An acidic protein surface poses an awkward chemical problem: its charged groups are already well served by water, so a binder has to find and cover the nonpolar patches between them. The target here is ribonuclease VapC from Halobacteriales, and the binder is a nanobody, numbered sequentially along its chain. All the structures and outcomes that follow are computational predictions, plausible but not measured by experiment.

Target sequence: MLFLDTSAILAYKRDESDAVSYLDDNEPWFTSTICIYEFVNGAMWRDDISAHVARQSIGGVRSIDLSETVAMEAARIQNELRHGGDEMSVRDLLIAATARSTGAELVVADEDFETEYLTDLMTVTNLRN

Starting nanobody: QVQLQESGGGLVQPGGSLRLSCAASGSVSSIKHVGWYRQVPGKERELVATIYDDGDTNFADSARGRFTISRGNAKNTVYLQMNNLKPEDTAVYYCWSLVQDDAPRLTWGQGTQVTVSS

In silico complex, binder last:
């Protein structure tokens, strides 16, 4: 079972063979409510469709809310990273921390996703590697 | 905490039926989604079926049409009804749950053996 970043959802929707093969073999699929916003907002603008229609196009993906417990853990991780000079983007960290809380594998399809800070903390797969 | 206990596994002949149960205890109001994975020795775990908090269901292709998944009202139990069993259905069946209370987490049962042989 997988926790999907927006980039992995988009790669799947574009019918990219690596994304389709990996996701189809590893159901069910979860994501962050942050990623739901990013996908829906992007699809509404790009395709001139309603939020409801955009959300339904990925109805197979179930969202997980950002909890306060997870947000506090993300803040602690960022504080440690800052002391090492290795600060992550807030967006990437909150998505990763939500995935880590579940124990599901985080899947991204983005060369710029800062996965190197996460490999000791959780299972992460970047389809662009 | 949520604990999951599987039951109903056993030995059955090809074409037979079994009903697996996943009984949840503890903070059961926090359970969102429940499902079944199975593992054949020496292979990766694979999805069998999922029941979501809205009652929607999803099945692996190997299970679709032969298996059903349902939630027991007020019993905090999920059932997997397995019909027309085949030797390739032989595996350890694991119940899992997505729990969402103060933080989201997956919880797994210990598994129940299903053996289909003549």
């Amino acid at each position: 079972m997988l926790f999907l970043d927006t980039s992995a959802i988009l790669a799947y929707k574009r019918d990219e063979s690596d994304a389709v093969s990996y996701l189809d073999d590893n159901e069910p699929w979860f994501t962050s409510t942050i990623c739901i916003y990013e996908f829906v907002n992007g699809a509404m603008w790009r395709d001139d469709i309603s939020a409801h229609v955009a959300r339904q196009s990925i109805g197979g993906v179930r969202s997980i809310d950002l909890s306060e417990t997870v947000a506090m853990e993300a803040a602690r991780i960022q504080n440690e990273l800052r002391h090492g000079g290795d600060e992550m983007s807030v967006r990437d960290l909150l998505i990763a921390a939500t995935a880590r809380s579940t124990g599901a594998e985080l899947v991204v399809a983005d060369e710029d996703f800062e996965t190197e800070y996460l490999t000791d903390l959780m299972t992460v797969t970047n389809l662009r590697n | 905490q949520v604990q999951l206990q599987e039951s109903g596994g056993g030995l059955v002949q090809p074409g037979g039926s079994l009903r697996l149960s996943c009984a949840a205890s503890g903070s059961v109001s926090s359970i969102k989604h429940v499902g079944w994975y199975r593992q054949v020795p020496g292979k990766e775990r694979e999805l069998v079926a999922t029941i979501y908090d809205d009652g929607d269901t999803n099945f692996a292709d190997s299970a679709r049409g032969r298996f059903t998944i349902s939630r027991g009202n007020a019993k905090n139990t999920v059932y997997l009804q397995m019909n027309n069993l085949k030797p390739e259905d032989t595996a350890v069946y694991y119940c899992w749950s997505l729990v969402q209370d103060d933080a989201p987490r997956l919880t797994w049962g210990q598994g129940t053996q299903v053996t289909v042989s003549s």

In the starting complex, the binder's framework residues Tyr37, Leu47 and Trp108 meet the target around Met1 and Glu27, while His33 of CDR1 rests on the target's Phe30. CDR2 gathers around the target's Arg62, and CDR3 runs across Phe30 and Ile64 to the helices bearing Thr69, Ser101 and Thr102. Each mutant is built on, and compared with, the best design so far, called the baseline.

With glutamate in place of Gln100 and valine in place of Arg105, both in CDR3, the binder is predicted to bind the target more avidly. Old and new side chains alike only graze the target, position 100 at Ile64 and Asp65, and position 105 at Ser101 and Thr102. The contacts do not explain the gain, and neither mutation can be credited alone. Both are carried into the new baseline.

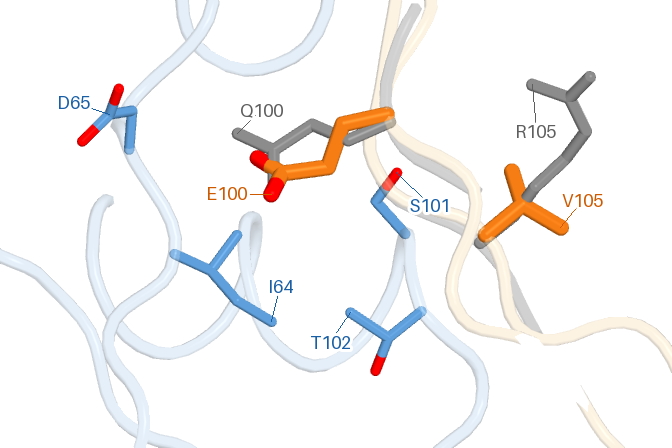
Glutamate in place of Gln100 and valine in place of Arg105, with old side chains in gray, new ones in orange, and the target's Ile64, Asp65, Ser101 and Thr102 in blue. Only one of the repeated predictions is pictured each time, with dashes for its possible hydrogen bonds; only those that persist from model to model count as bonds in the text.

My prediction is that asparagine in place of both Asp56 in CDR2 and Leu106 in CDR3 greatly weakens binding. In the baseline, Asp56 forms a salt bridge with the target's Arg62, and Leu106 lies against its Met1, Thr102 and Ala104. The mutant has no reliable docked arrangement. Losing a charge pair could be responsible, as could putting a polar amide on a nonpolar patch. Both mutations are dropped.

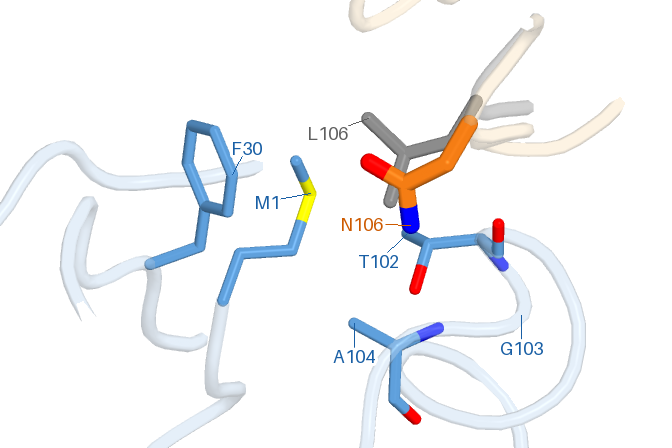
Asparagine in place of Leu106, overlaid on the baseline pose near the target's Met1, Phe30, Thr102 and Ala104.

According to the structural model, threonine in place of Val105 leaves binding essentially unaffected. These similarly shaped side chains both just brush the target's Ser101 and Thr102, so swapping a methyl for a hydroxyl probably matters little. The binder's Glu100 now sits near the like-charged Asp65 of the target, at no evident net cost. The baseline keeps valine.

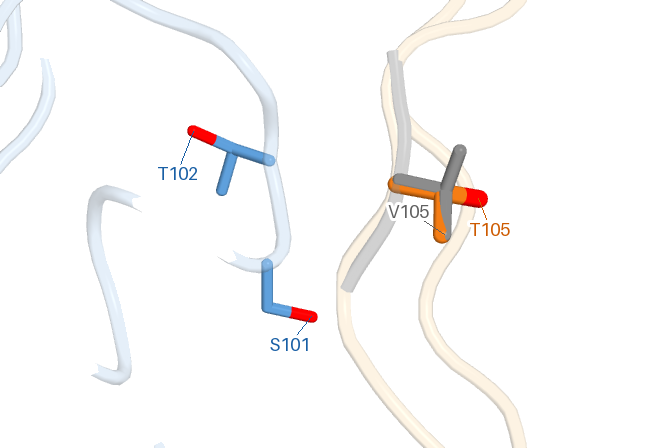
Threonine in place of Val105, beside the target's Ser101 and Thr102.

With tyrosine in place of Asp102 in CDR3, the binder is expected to bind far less avidly. Asp102 hydrogen-bonds through its backbone to the target's Ser67 and Thr69, whereas the mutant cannot be placed with confidence. Tyrosine has the same backbone atoms, so the effect may be indirect, through the shape of the loop. Aspartate stays.

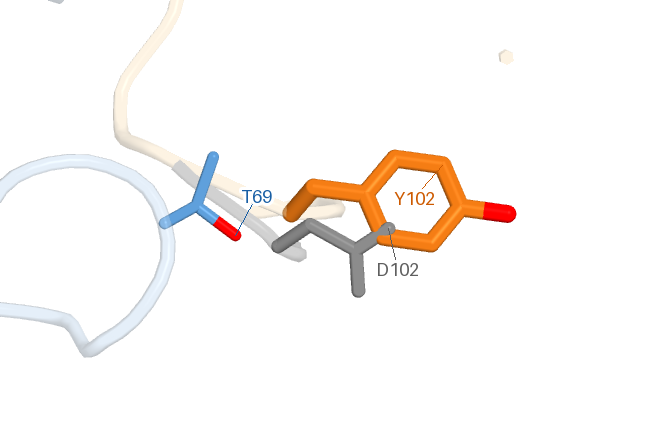
Tyrosine in place of Asp102, near the target's Thr69.

I expect that arginine in place of Leu98, together with glutamate in place of Asp102, sharply weakens binding. Leu98 in CDR3 covers the target's Phe30 and Ile64, two hydrophobic strand residues, and the mutant finds no convincing fit. Burying a charge there would be costly, though the longer acid at 102 might also disturb the backbone bonds to Ser67 and Thr69. The effects cannot be separated, and neither mutation is kept.

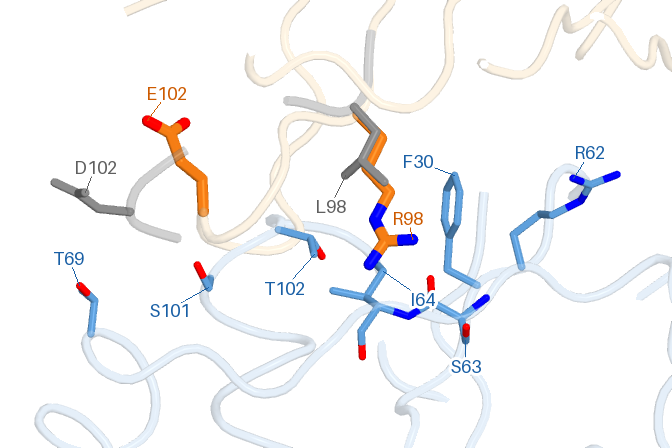
Arginine in place of Leu98 and glutamate in place of Asp102, overlaid on the baseline pose near the target's Phe30, Arg62, Ile64 and Thr69.

In the model, leucine in place of Ala103 in CDR3 markedly decreases binding. The alanine methyl rests against the target's Thr69, but with leucine the position of the binder becomes uncertain. There may be too little room beside this helix for three more carbons. The baseline is unchanged.

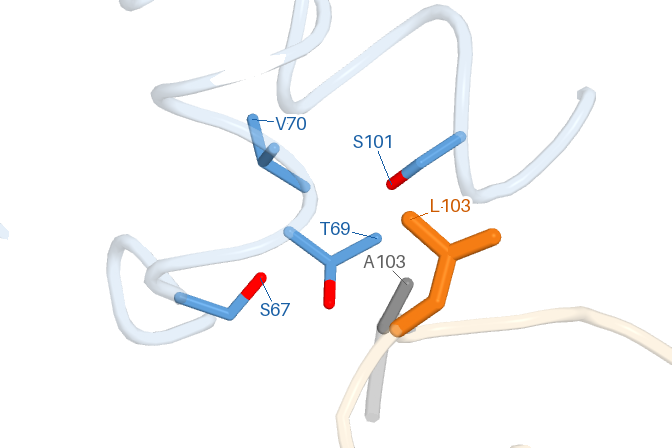
Leucine in place of Ala103, near the target's Ser67, Thr69, Val70 and Ser101.

With phenylalanine in place of Tyr52 in CDR2, the binder is predicted to hold the target much less tightly. Tyrosine lies against the target's Arg62, and phenylalanine keeps that contact while also touching Pro28, so the contacts do not account for the loss. The only chemical difference is the hydroxyl, which seems to matter even though no hydrogen bond to the target is identified for it. Tyrosine is retained.

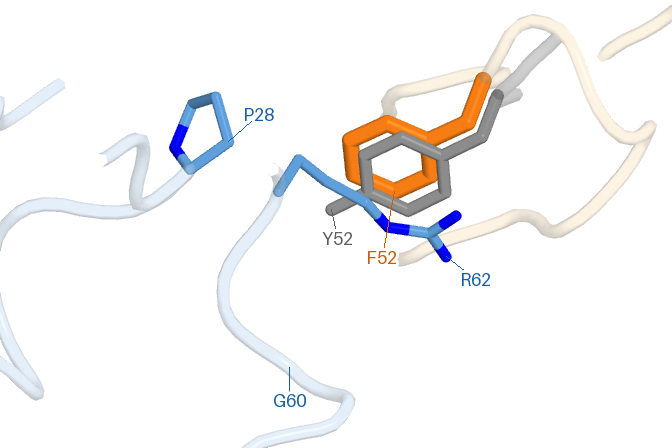
Phenylalanine in place of Tyr52, with the target's Pro28, Gly60 and Arg62.

My prediction is that glutamate in place of Ala103 weakens binding severely. The snug contact with the target's Thr69 gives way to a complex the model cannot settle on. Since a charged and a hydrophobic replacement fare alike, their extra size is the likelier common cause. Alanine remains.

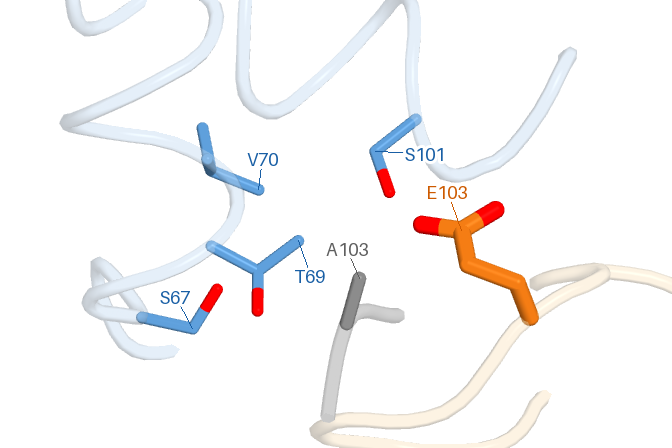
Glutamate in place of Ala103, overlaid on the baseline pose near the target's Ser67, Thr69, Val70 and Ser101.

According to the structural model, phenylalanine in place of Asp102 greatly decreases binding. As with tyrosine, no dependable pose emerges to preserve the backbone bonds to the target's Ser67 and Thr69. This points to the bulky ring or the loss of aspartate, which often stabilizes turns, rather than to tyrosine's hydroxyl. The mutation is discarded.

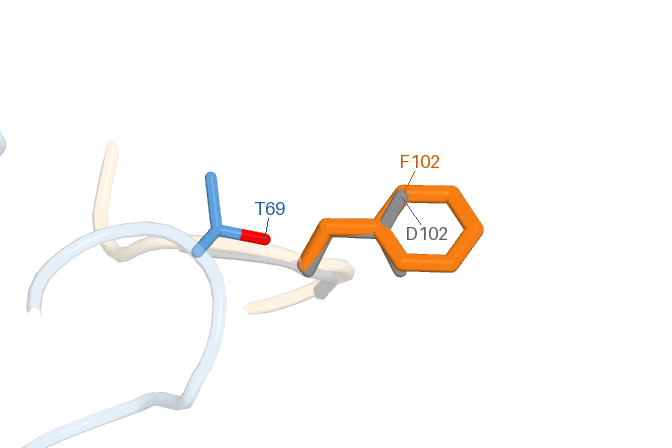
Phenylalanine in place of Asp102, near the target's Thr69.

With threonine in place of Asn58 in CDR2, the binder is predicted to bind less avidly. Both side chains make only glancing contact with the target's Glu27, so the interface offers no clear explanation. Threonine is short and branches next to the backbone, and it gains no new contact to offset any cost. The baseline keeps asparagine.

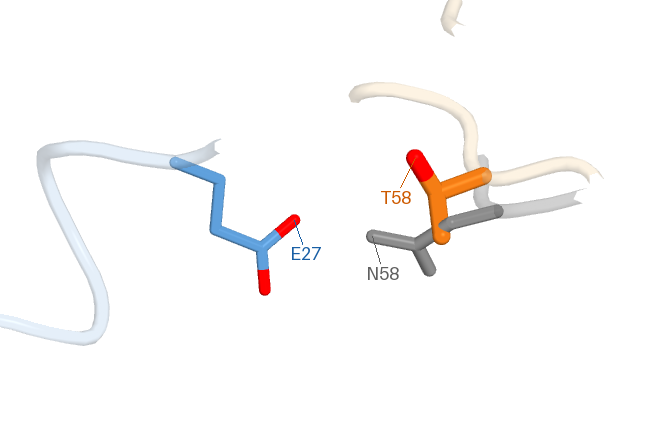
Threonine in place of Asn58, near the target's Glu27.

I expect that tyrosine in place of Asp102, combined with valine in place of Ala103, weakens binding a great deal. The original pair holds the loop against the target's Ser67 and Thr69, and the double mutant has no trustworthy placement. Tyrosine alone already has this effect, so all we learn about valine is that it does not rescue it. Neither is adopted.

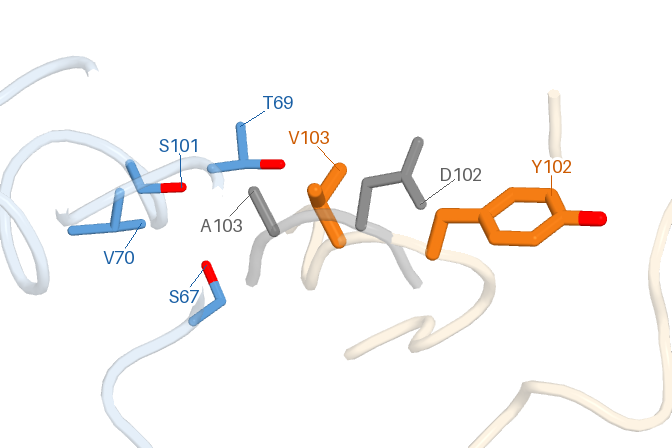
Tyrosine in place of Asp102 and valine in place of Ala103, overlaid on the baseline pose near the target's Ser67, Thr69, Val70 and Ser101.

In the model, aspartate in place of Tyr52 decreases binding drastically. An acid could in principle pair with the target's Arg62, but the binder's Asp54 and Asp56 already do so, and this mutant yields no reliable complex. A third carboxylate may crowd the other two while removing the flat surface that arginine rests on. The baseline stands.

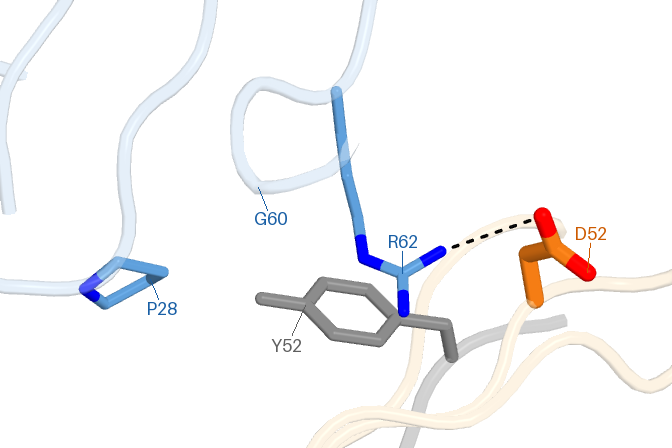
Aspartate in place of Tyr52, with the target's Pro28, Gly60 and Arg62.

With glutamine in place of Tyr52, the binder is expected to bind far more weakly. The ring's contact with the target's Arg62 again gives way to an uncertain pose. Glutamine is polar without a ring, and phenylalanine is a ring without a polar group, which suggests that this position needs both features. Tyrosine stays.

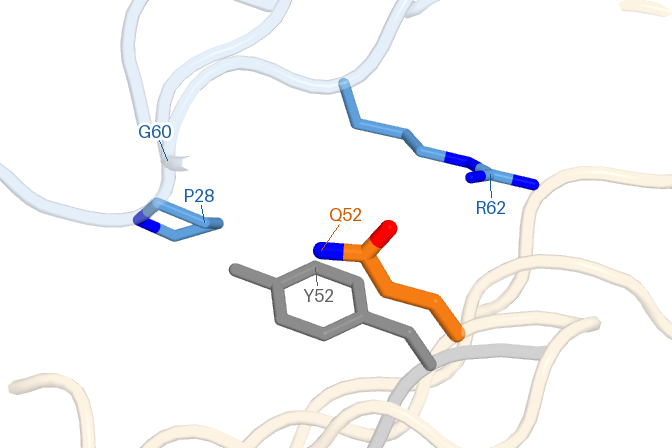
Glutamine in place of Tyr52, with the target's Pro28, Gly60 and Arg62.

My prediction is that isoleucine in place of Leu106 strengthens binding. It keeps the contacts with the target's Met1 and Thr102, including the backbone-to-backbone hydrogen bond with Thr102, and exchanges a contact with Ala104 for one with Phe30. The two side chains are isomers, so the gain probably comes from shape, with the same hydrophobic bulk better directed at the patch. This mutant becomes the baseline.

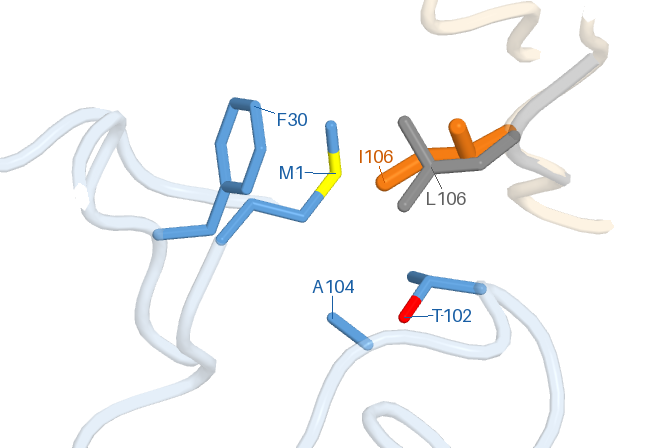
Isoleucine in place of Leu106, among the target's Met1, Phe30, Thr102 and Ala104.

According to the structural model, aspartate in place of Tyr52, now on the baseline containing Ile106, greatly decreases binding. With the ring gone from the target's Arg62, there is once more no credible docking. The improvement in CDR3 apparently cannot make up for this loss in CDR2, and the mutation is dropped.

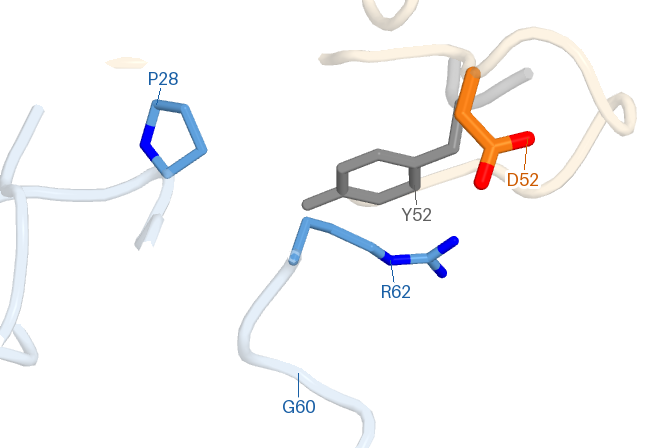
Aspartate in place of Tyr52, overlaid on the baseline pose near the target's Pro28, Gly60 and Arg62.

With glutamine in place of Tyr52 on this same baseline, the binder is predicted to bind much less avidly. This time there is a pose to inspect: glutamine still touches the target's Arg62, but the binder's Asp54 and Asp56 both lose their salt bridges to it. Tyrosine may therefore help hold the arginine where the two acids can reach it. The baseline is unchanged.

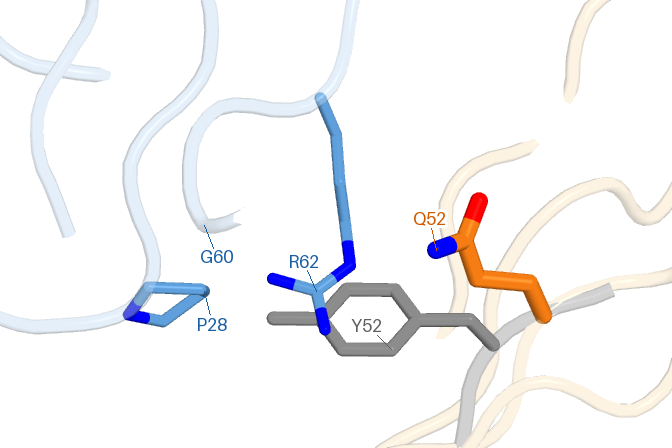
Glutamine in place of Tyr52 on the Ile106 baseline, with the target's Pro28, Gly60 and Arg62.

I expect that leucine in place of Asn58 strengthens binding. Where asparagine only skims the target's Glu27, leucine settles against both Glu27 and Pro28, although the binder's Tyr37 gives up its own packing on those two residues. Leucine is nonpolar and reaches farther than threonine, which probably lets it cover the proline ring and the carbon atoms of the glutamate. The mutation is carried forward.

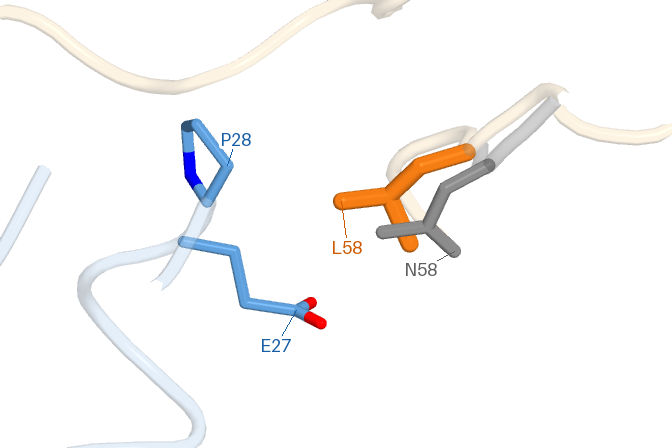
Leucine in place of Asn58, against the target's Glu27 and Pro28.

The best design overall thus carries Leu58, Glu100, Val105 and Ile106. It has a confidently modelled interface and is predicted to bind far better than the starting nanobody.

Final nanobody: QVQLQESGGGLVQPGGSLRLSCAASGSVSSIKHVGWYRQVPGKERELVATIYDDGDTLFADSARGRFTISRGNAKNTVYLQMNNLKPEDTAVYYCWSLVEDDAPVITWGQGTQVTVSS

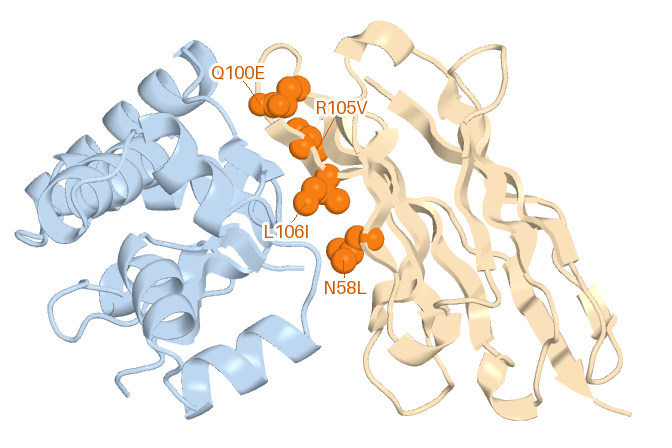
The whole final complex, with the target in pale blue, the binder in pale orange and the side chains that differ from the start as orange spheres.

For this target, the predictions favor hydrophobic cover over Met1, Pro28, Phe30 and Ile64. The binder provides it with Trp96, Leu98, Pro104 and Trp108, and does best with isoleucine at 106 and leucine at 58. Isoleucine's contact with Phe30 is not seen in the final complex, so its advantage should not be pinned on that alone. The target's Arg62 is best served by tyrosine at binder position 52, flanked by aspartates at 54 and 56.

The preferred designs also keep the hydrogen bonds from the binder's Tyr37 to the backbone of the target's Met1 and Glu27, and from the CDR3 backbone to the target's Ser67, Thr69, Ser101 and Thr102. Near Thr69, that goes with small side chains: aspartate at binder position 102 and alanine at 103. Position 105 accepts valine or threonine, and Glu100 is tolerated despite the target's nearby Asp65.

The predictions argue against replacing Tyr52, putting aromatic rings at 102, enlarging Ala103 or using threonine at 58. Polar or charged side chains at 98 and 106, and loss of the charge at 56, also look risky, though that evidence comes only from paired mutations.